Side-chain edits in a nanobody designed against DinI

The target is DinI from Pasteurellaceae: MTATIDIRIANMQKMEENKFARMMEIVEQRVGEEFPQTIVRVRKSSSISDINVFGLGKEGKKTVAEFMESLFEEGSAFDELNDEYY

The starting nanobody, numbered sequentially along its chain, is: DVQLVESGGGLVQAGGSLRLSCAASGFSIFLHYMYWGRQAPGKGREWVSGISGTSRTTYYASSVKGRFTISRDNAKNTLYLQMNNLKPEDTALYYCATIDIFDRYFGLVPDYWGQGTQVTVSS

Here is the predicted structure of the unmutated complex.
Amino acid sequence: MTATIDIRIANMQKMEENKFARMMEIVEQRVGEEFPQTIVRVRKSSSISDINVFGLGKEGKKTVAEFMESLFEEGSAFDELNDEYY
Amino acid sequence: DVQLVESGGGLVQAGGSLRLSCAASGFSIFLHYMYWGRQAPGKGREWVSGISGTSRTTYYASSVKGRFTISRDNAKNTLYLQMNNLKPEDTALYYCATIDIFDRYFGLVPDYWGQGTQVTVSS
């Protein structure tokens, strides 16, 4: 009934766990802002990353994936996680 | 288990064409940047082409631009490389590689890559 976006993220590059958890929080916040009437869940995956979208129509998964691609390609949302700025 | 298996290599005359495939298993390629790389005998590895998960962006090395076309079929979980007008300098082991979108900002090394398929172009 209510649209849902379920995002699983694998820590493949072995990011420090506090930074990884913060990255997941930022993703949850930004996805929730972009898709405001959805239930957004972001959690760590033990294997590979995946996304499941329900209730946003037949192009919903593609739409969310395109937003995710732009978020990580632009990258400024994650600048606090880059030690190079200190 | 995550696997990337390349196929479609072979011996071909200069000017000919080949289509490479990279079949993925154990994960969906939908959220992954996918790349083709190659390594000629006695030379380093070079990136040939890449494509984003939704196919919005593509990359080609200058040496192959206009001759090679990368594509993906997410429903078949497969990456392709169409190689036209092949030249002897295209002779190499061709391999596919992947990095998920969450790792791309923080890492430059592929998460996983295959064993490769040999392409040999004779004059």

All structures and binding effects described here are computed predictions rather than measurements.

The first variant combines the binder edits S28D and F102R. S28 in CDR1 has no persistent target contact, whereas F102 in CDR3 lies against target I7, I9, S49, M68 and F72. The variant is a poorer predicted binder than the starting design and cannot be placed reliably on the target. Burying arginine among largely nonpolar residues is a likely cause, although the edits are not separated.

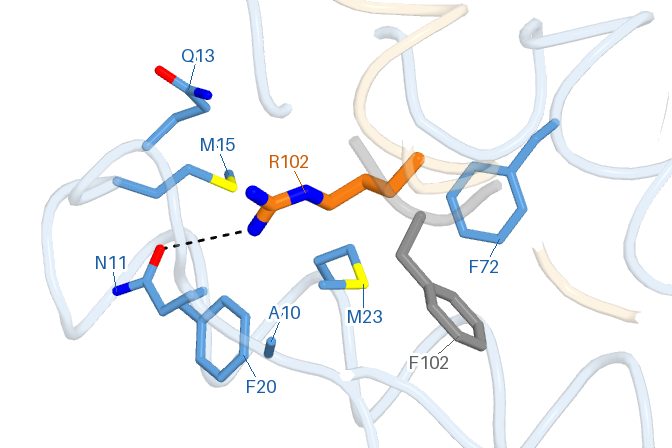
F102R near target M15, M23 and F72, with the old side chain gray, the new one orange and target residues blue. Each close-up shows one of several predicted models, with close polar atoms joined by dashes; the text counts only contacts that most of the models share.

I101W enlarges a CDR3 side chain that rests on target M68. Predicted binding is weaker, and no dependable binding geometry emerges. The space beside this target helix may be too small for an indole ring.

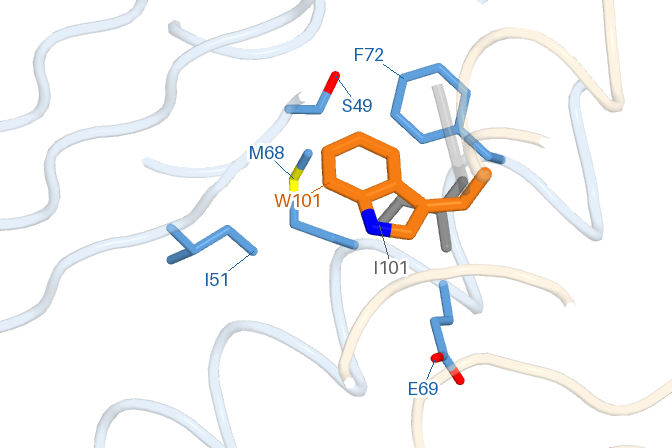
I101W with target I51, M68 and F72.

Y33T and F106L together replace two binder aromatics: Y33 hydrogen-bonds to target E73, and F106 contacts target M15, F78 and L81. The calculation disfavors the pair and leaves the complex uncertain. Threonine is probably too short to reach E73, though the smaller side chain at 106 could also contribute.

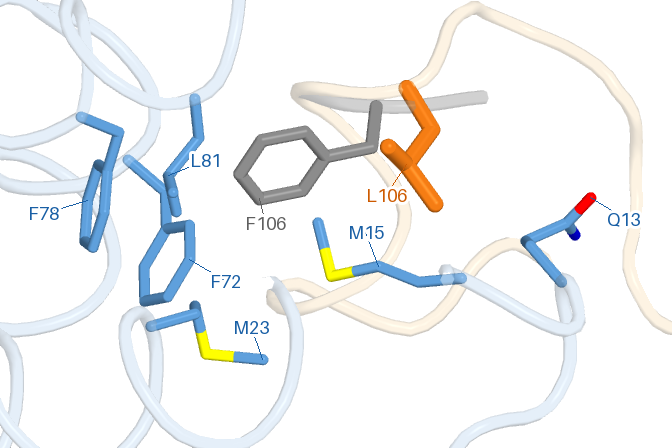
F106L with target M15, F78 and L81.

D103P alters a CDR3 residue lying against target Q13. This variant is predicted to bind more weakly, with no well-defined placement. Proline restricts the backbone and removes its amide hydrogen, which may distort the loop next to binder F102.

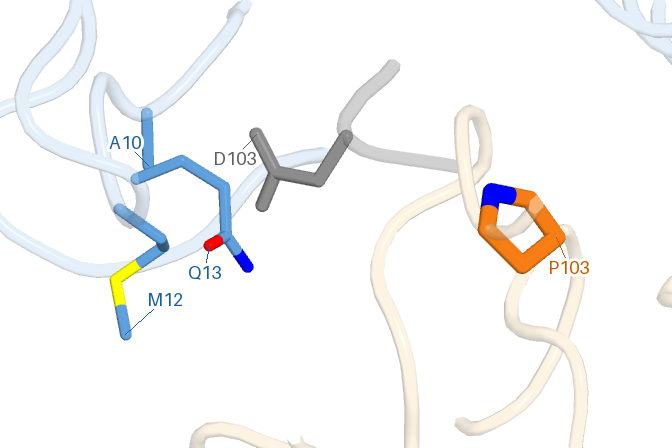
D103P, overlaid on the earlier design's pose, with target A10, M12 and Q13.

L31N puts an amide in place of a CDR1 leucine that touches target D50 and I51. Predicted binding is essentially unchanged, so the edit is not kept. Binder N31 hydrogen-bonds to D50, and binder I101 gains contact with target E69. The polar bond may offset the lost nonpolar contact.

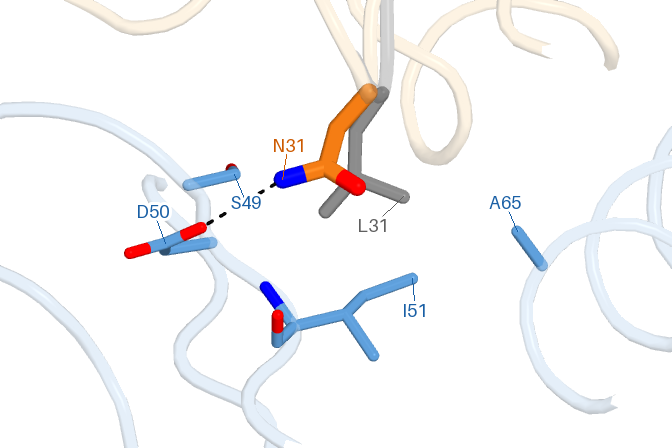
L31N with target D50 and I51.

The next variant pairs F27Y, at a binder ring resting on target I48, with D103S, beside target Q13. It is about level with the running best and is set aside. Both new residues keep those partners, and binder T57 gains a hydrogen bond to target E73. A negative charge at binder position 103 appears dispensable.

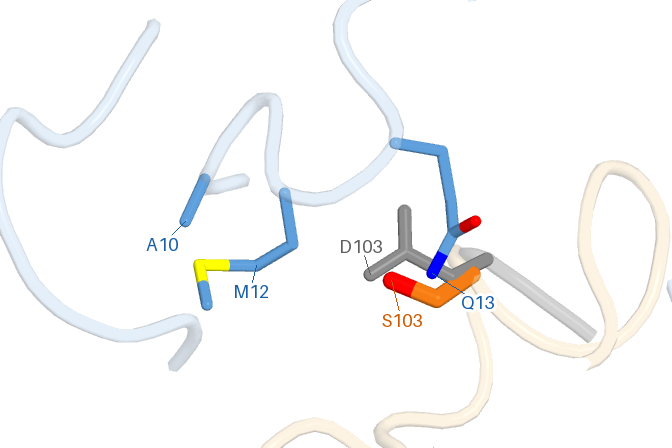
D103S with target A10, M12 and Q13.

F30D, S52N and D103L change all three binder loops. F30 lies along target K61, K62 and A65, S52 grazes target E69, and D103 meets target Q13. The result is a predicted loss, without a trustworthy model of the complex. Aspartate may be a poor match for alanine and the hydrocarbon stems of the lysines, but any of the edits could be responsible.

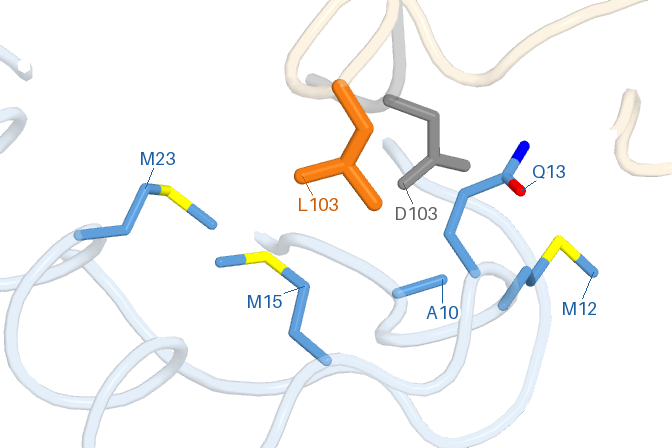
D103L with target M12, Q13 and M15.

G53P replaces a CDR2 glycine whose backbone hydrogen-bonds to target E69. Predicted binding is much stronger, and this variant becomes the running best. Proline gives up that bond and sets its ring against E69. Binder V2 and L31 gain contact with target I48 and A65, respectively, and the binder S28 backbone bonds to target D50. Some contacts go, including the bond from binder Y105 to target D79. Proline plausibly stiffens CDR2 in a shape that fits the target helix.

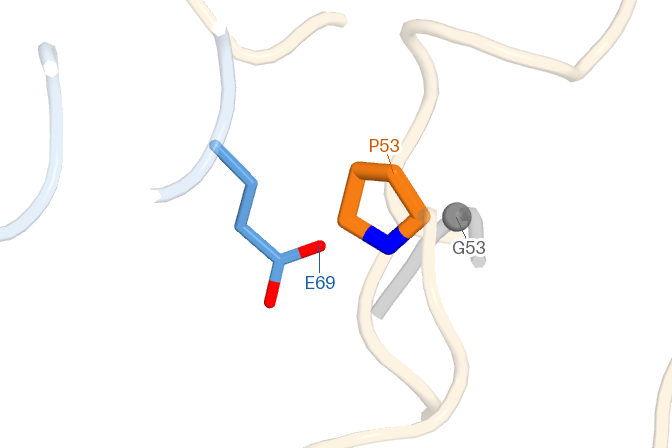
G53P with target E69.

On this background, F27Y, S28D and D111N are made together. Binder F27 touches target I48, S28 hydrogen-bonds to target D50 and K61, and D111 contacts target M12. The combination is disfavored by the calculation. Y27 and N111 keep their partners, while D28 forms a salt bridge with K61 but no longer bonds to D50. Binder V2, F30 and L31 also lose contacts. Repulsion between D28 and D50 may unsettle CDR1, though that edit is not isolated.

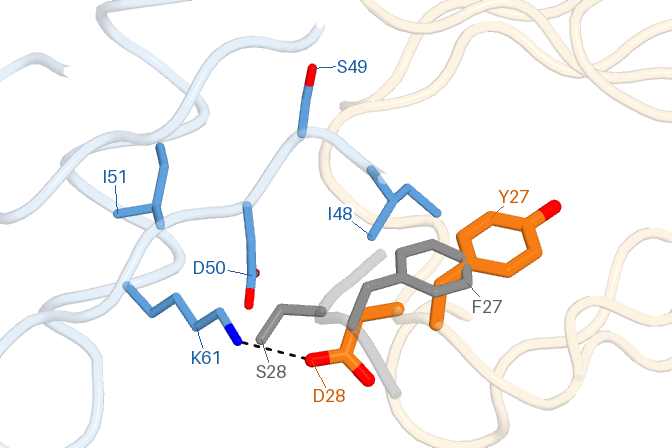
S28D and F27Y with target I48, D50 and K61.

R56F and F106T come next. Binder R56 forms salt bridges with target E69 and E73 and a hydrogen bond with S70, while binder F106 now touches target Q13 and M15. Predicted binding stays about the same, and neither edit is retained. F56 only brushes E69, and T106 keeps just Q13. The contacts do not explain why these losses cost so little.

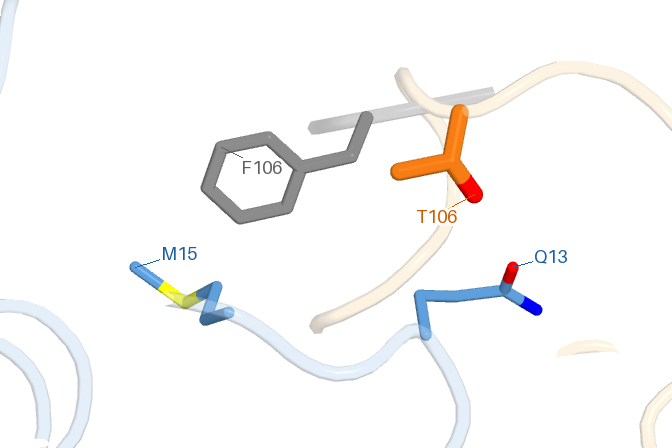
F106T with target Q13 and M15.

Another variant carries G26D, Y33H and D100G. Binder G26 has no regular partner, Y33 hydrogen-bonds to target E73, and D100 to target S49. It is a poorer predicted binder than the running best. D26 scarcely reaches target I48, and neither H33 nor G100 holds a lasting contact. Contacts elsewhere are both gained and lost, but the missing bonds to E73 and S49 are a plausible cause.

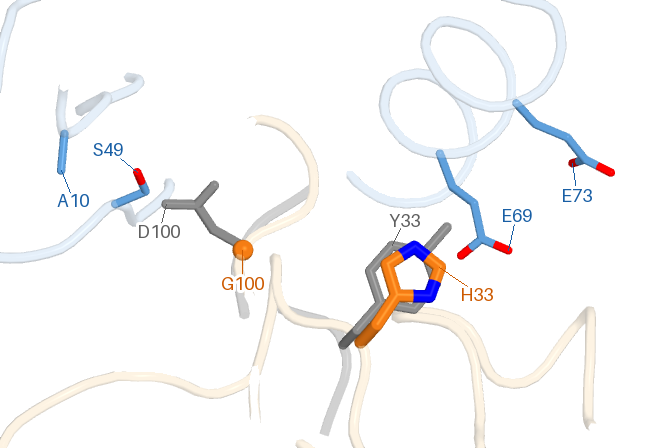
D100G and Y33H with target S49, E69 and E73.

T54Q lengthens a CDR2 residue that touches target E66 and bonds to target E69 through both backbone and side chain. The calculation shows no clear preference, and threonine stays. Q54 keeps the backbone bond and adds contact with target A65, but loses the side-chain bond. Binder Y112 reaches target M12, while binder R56 releases target S70. These changes may roughly cancel.

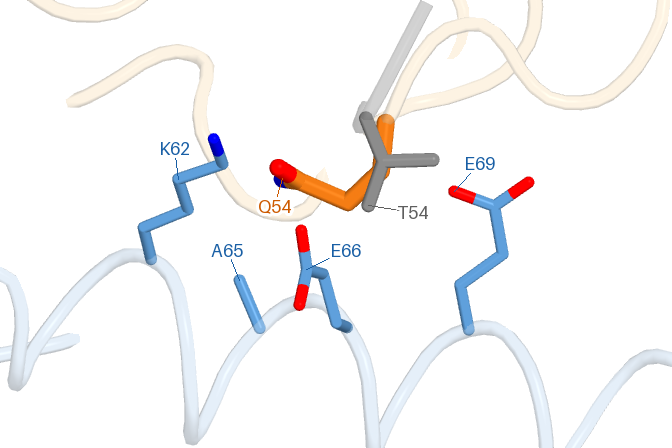
T54Q with target A65, E66 and E69.

H32Y is paired with L108G. Binder H32 contacts target I48 and S49 and bonds to the S49 backbone, while binder L108 has no consistent partner. The pair yields a predicted gain and is carried forward. Y32 keeps the S49 interactions, and G108 lightly touches target Q13. Binder F30, L31 and F106 gain contact with target I51, D50 and K19, respectively, as others lapse, including the backbone bond from binder S28 to target D50. The benefit may come from the loops resettling, and cannot be assigned to either edit.

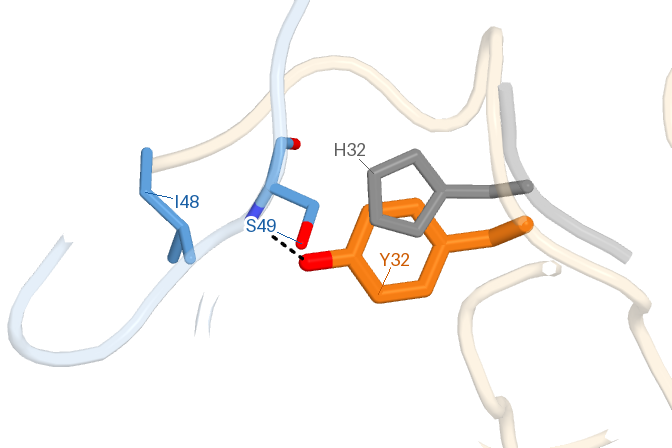
H32Y with target I48 and S49.

F30L, D100S and D103E are then combined. Binder F30 contacts target I51, K61, K62 and A65, D100 hydrogen-bonds to target S49, and D103 lies against target Q13. This variant is predicted to bind more tightly and becomes the running best. L30 retains K61 and A65, S100 only skims S49, and binder L31 gains target M68. E103 extends along target N11, M12 and Q13, bonding to the backbone of the latter two. Glutamate's extra reach toward this loop's amide groups is a reasonable explanation, although it is not tested alone.

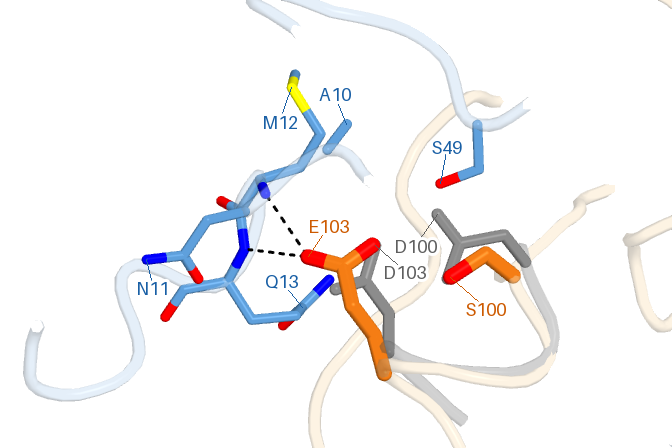
D103E and D100S with target N11, M12, Q13 and S49.

S28Y introduces a ring where the binder serine now makes only glancing contact with target D50. Predicted binding is weaker. Tyrosine engages D50 no more closely, and binder D111 loses its contacts with target M12 and Q13. The added bulk may shift the binder, but the local contacts do not show how.

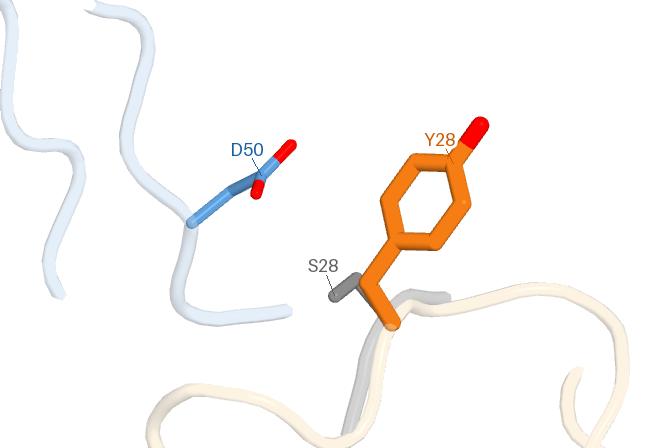
S28Y with target D50.

S52K and S100E place long, charged side chains at two binder serines: S52 hydrogen-bonds to target E69, and S100 sits at the margin of target S49. The outcome is a large predicted loss. K52 forms a salt bridge with target E73, E100 bonds to S49, and binder S55 bonds to E69. However, binder Y32 loses its hold on S49, and binder L31 leaves target M68. The longer side chains may make their polar contacts at the expense of a better overall fit.

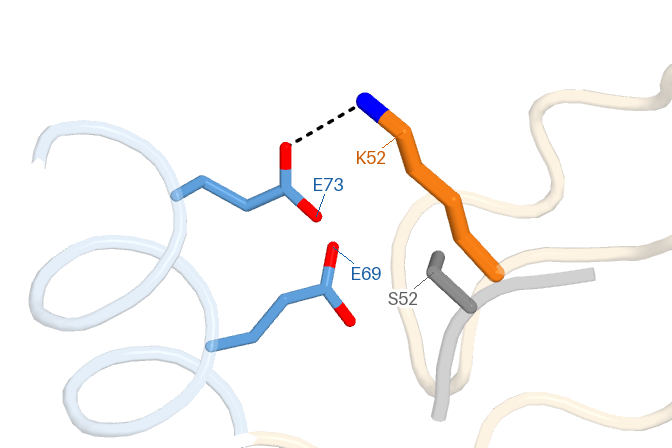
S52K with target E69 and E73.

The best design overall carries F30L, H32Y, G53P, D100S, D103E and L108G, and is a far better predicted binder than the start, with a confidently modelled interface. Its sequence is: DVQLVESGGGLVQAGGSLRLSCAASGFSILLYYMYWGRQAPGKGREWVSGISPTSRTTYYASSVKGRFTISRDNAKNTLYLQMNNLKPEDTALYYCATISIFERYFGGVPDYWGQGTQVTVSS

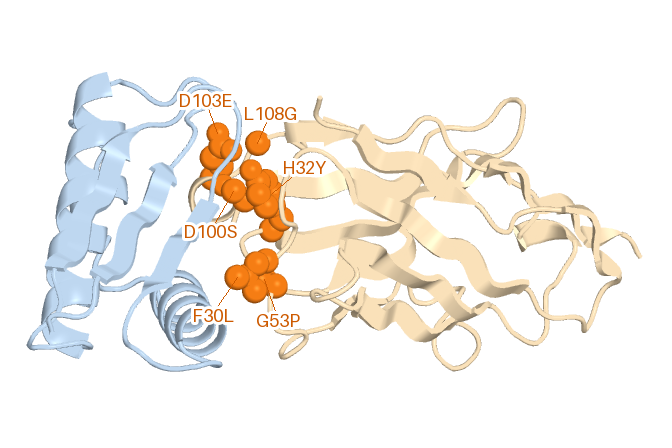
The final complex, with the target pale blue, the binder pale orange and side chains that differ from the start as orange spheres.

Against DinI, the predictions favor a nonpolar center in CDR3, with binder I101 against target M68 and binder F102 among target I9, M23, M68 and F72. Nearby, binder Y105 and F106 cover further target surface, including F78 and L81, although threonine at 106 is tolerated alongside R56F. Along the target helix bearing E69 and E73, the clearest preference is proline at binder position 53, flanked by hydrogen-bonding hydroxyls on S52, T54 and Y33. With less certainty, because the edits come in groups, the predictions also favor binder glutamate at 103 to reach the backbone of target M12 and Q13, tyrosine at 32 and serine at 100 beside target S49, a nonpolar residue at 30, and glycine at 108.

On the binder, the calculation disfavors tryptophan at 101, proline at 103 and tyrosine at 28 individually. It also disfavors combinations that put a charge at 102 or 30, place aspartate at 28, shorten Y33 or enlarge S52. A new salt bridge does not ensure stronger predicted binding when existing contacts are lost along with it.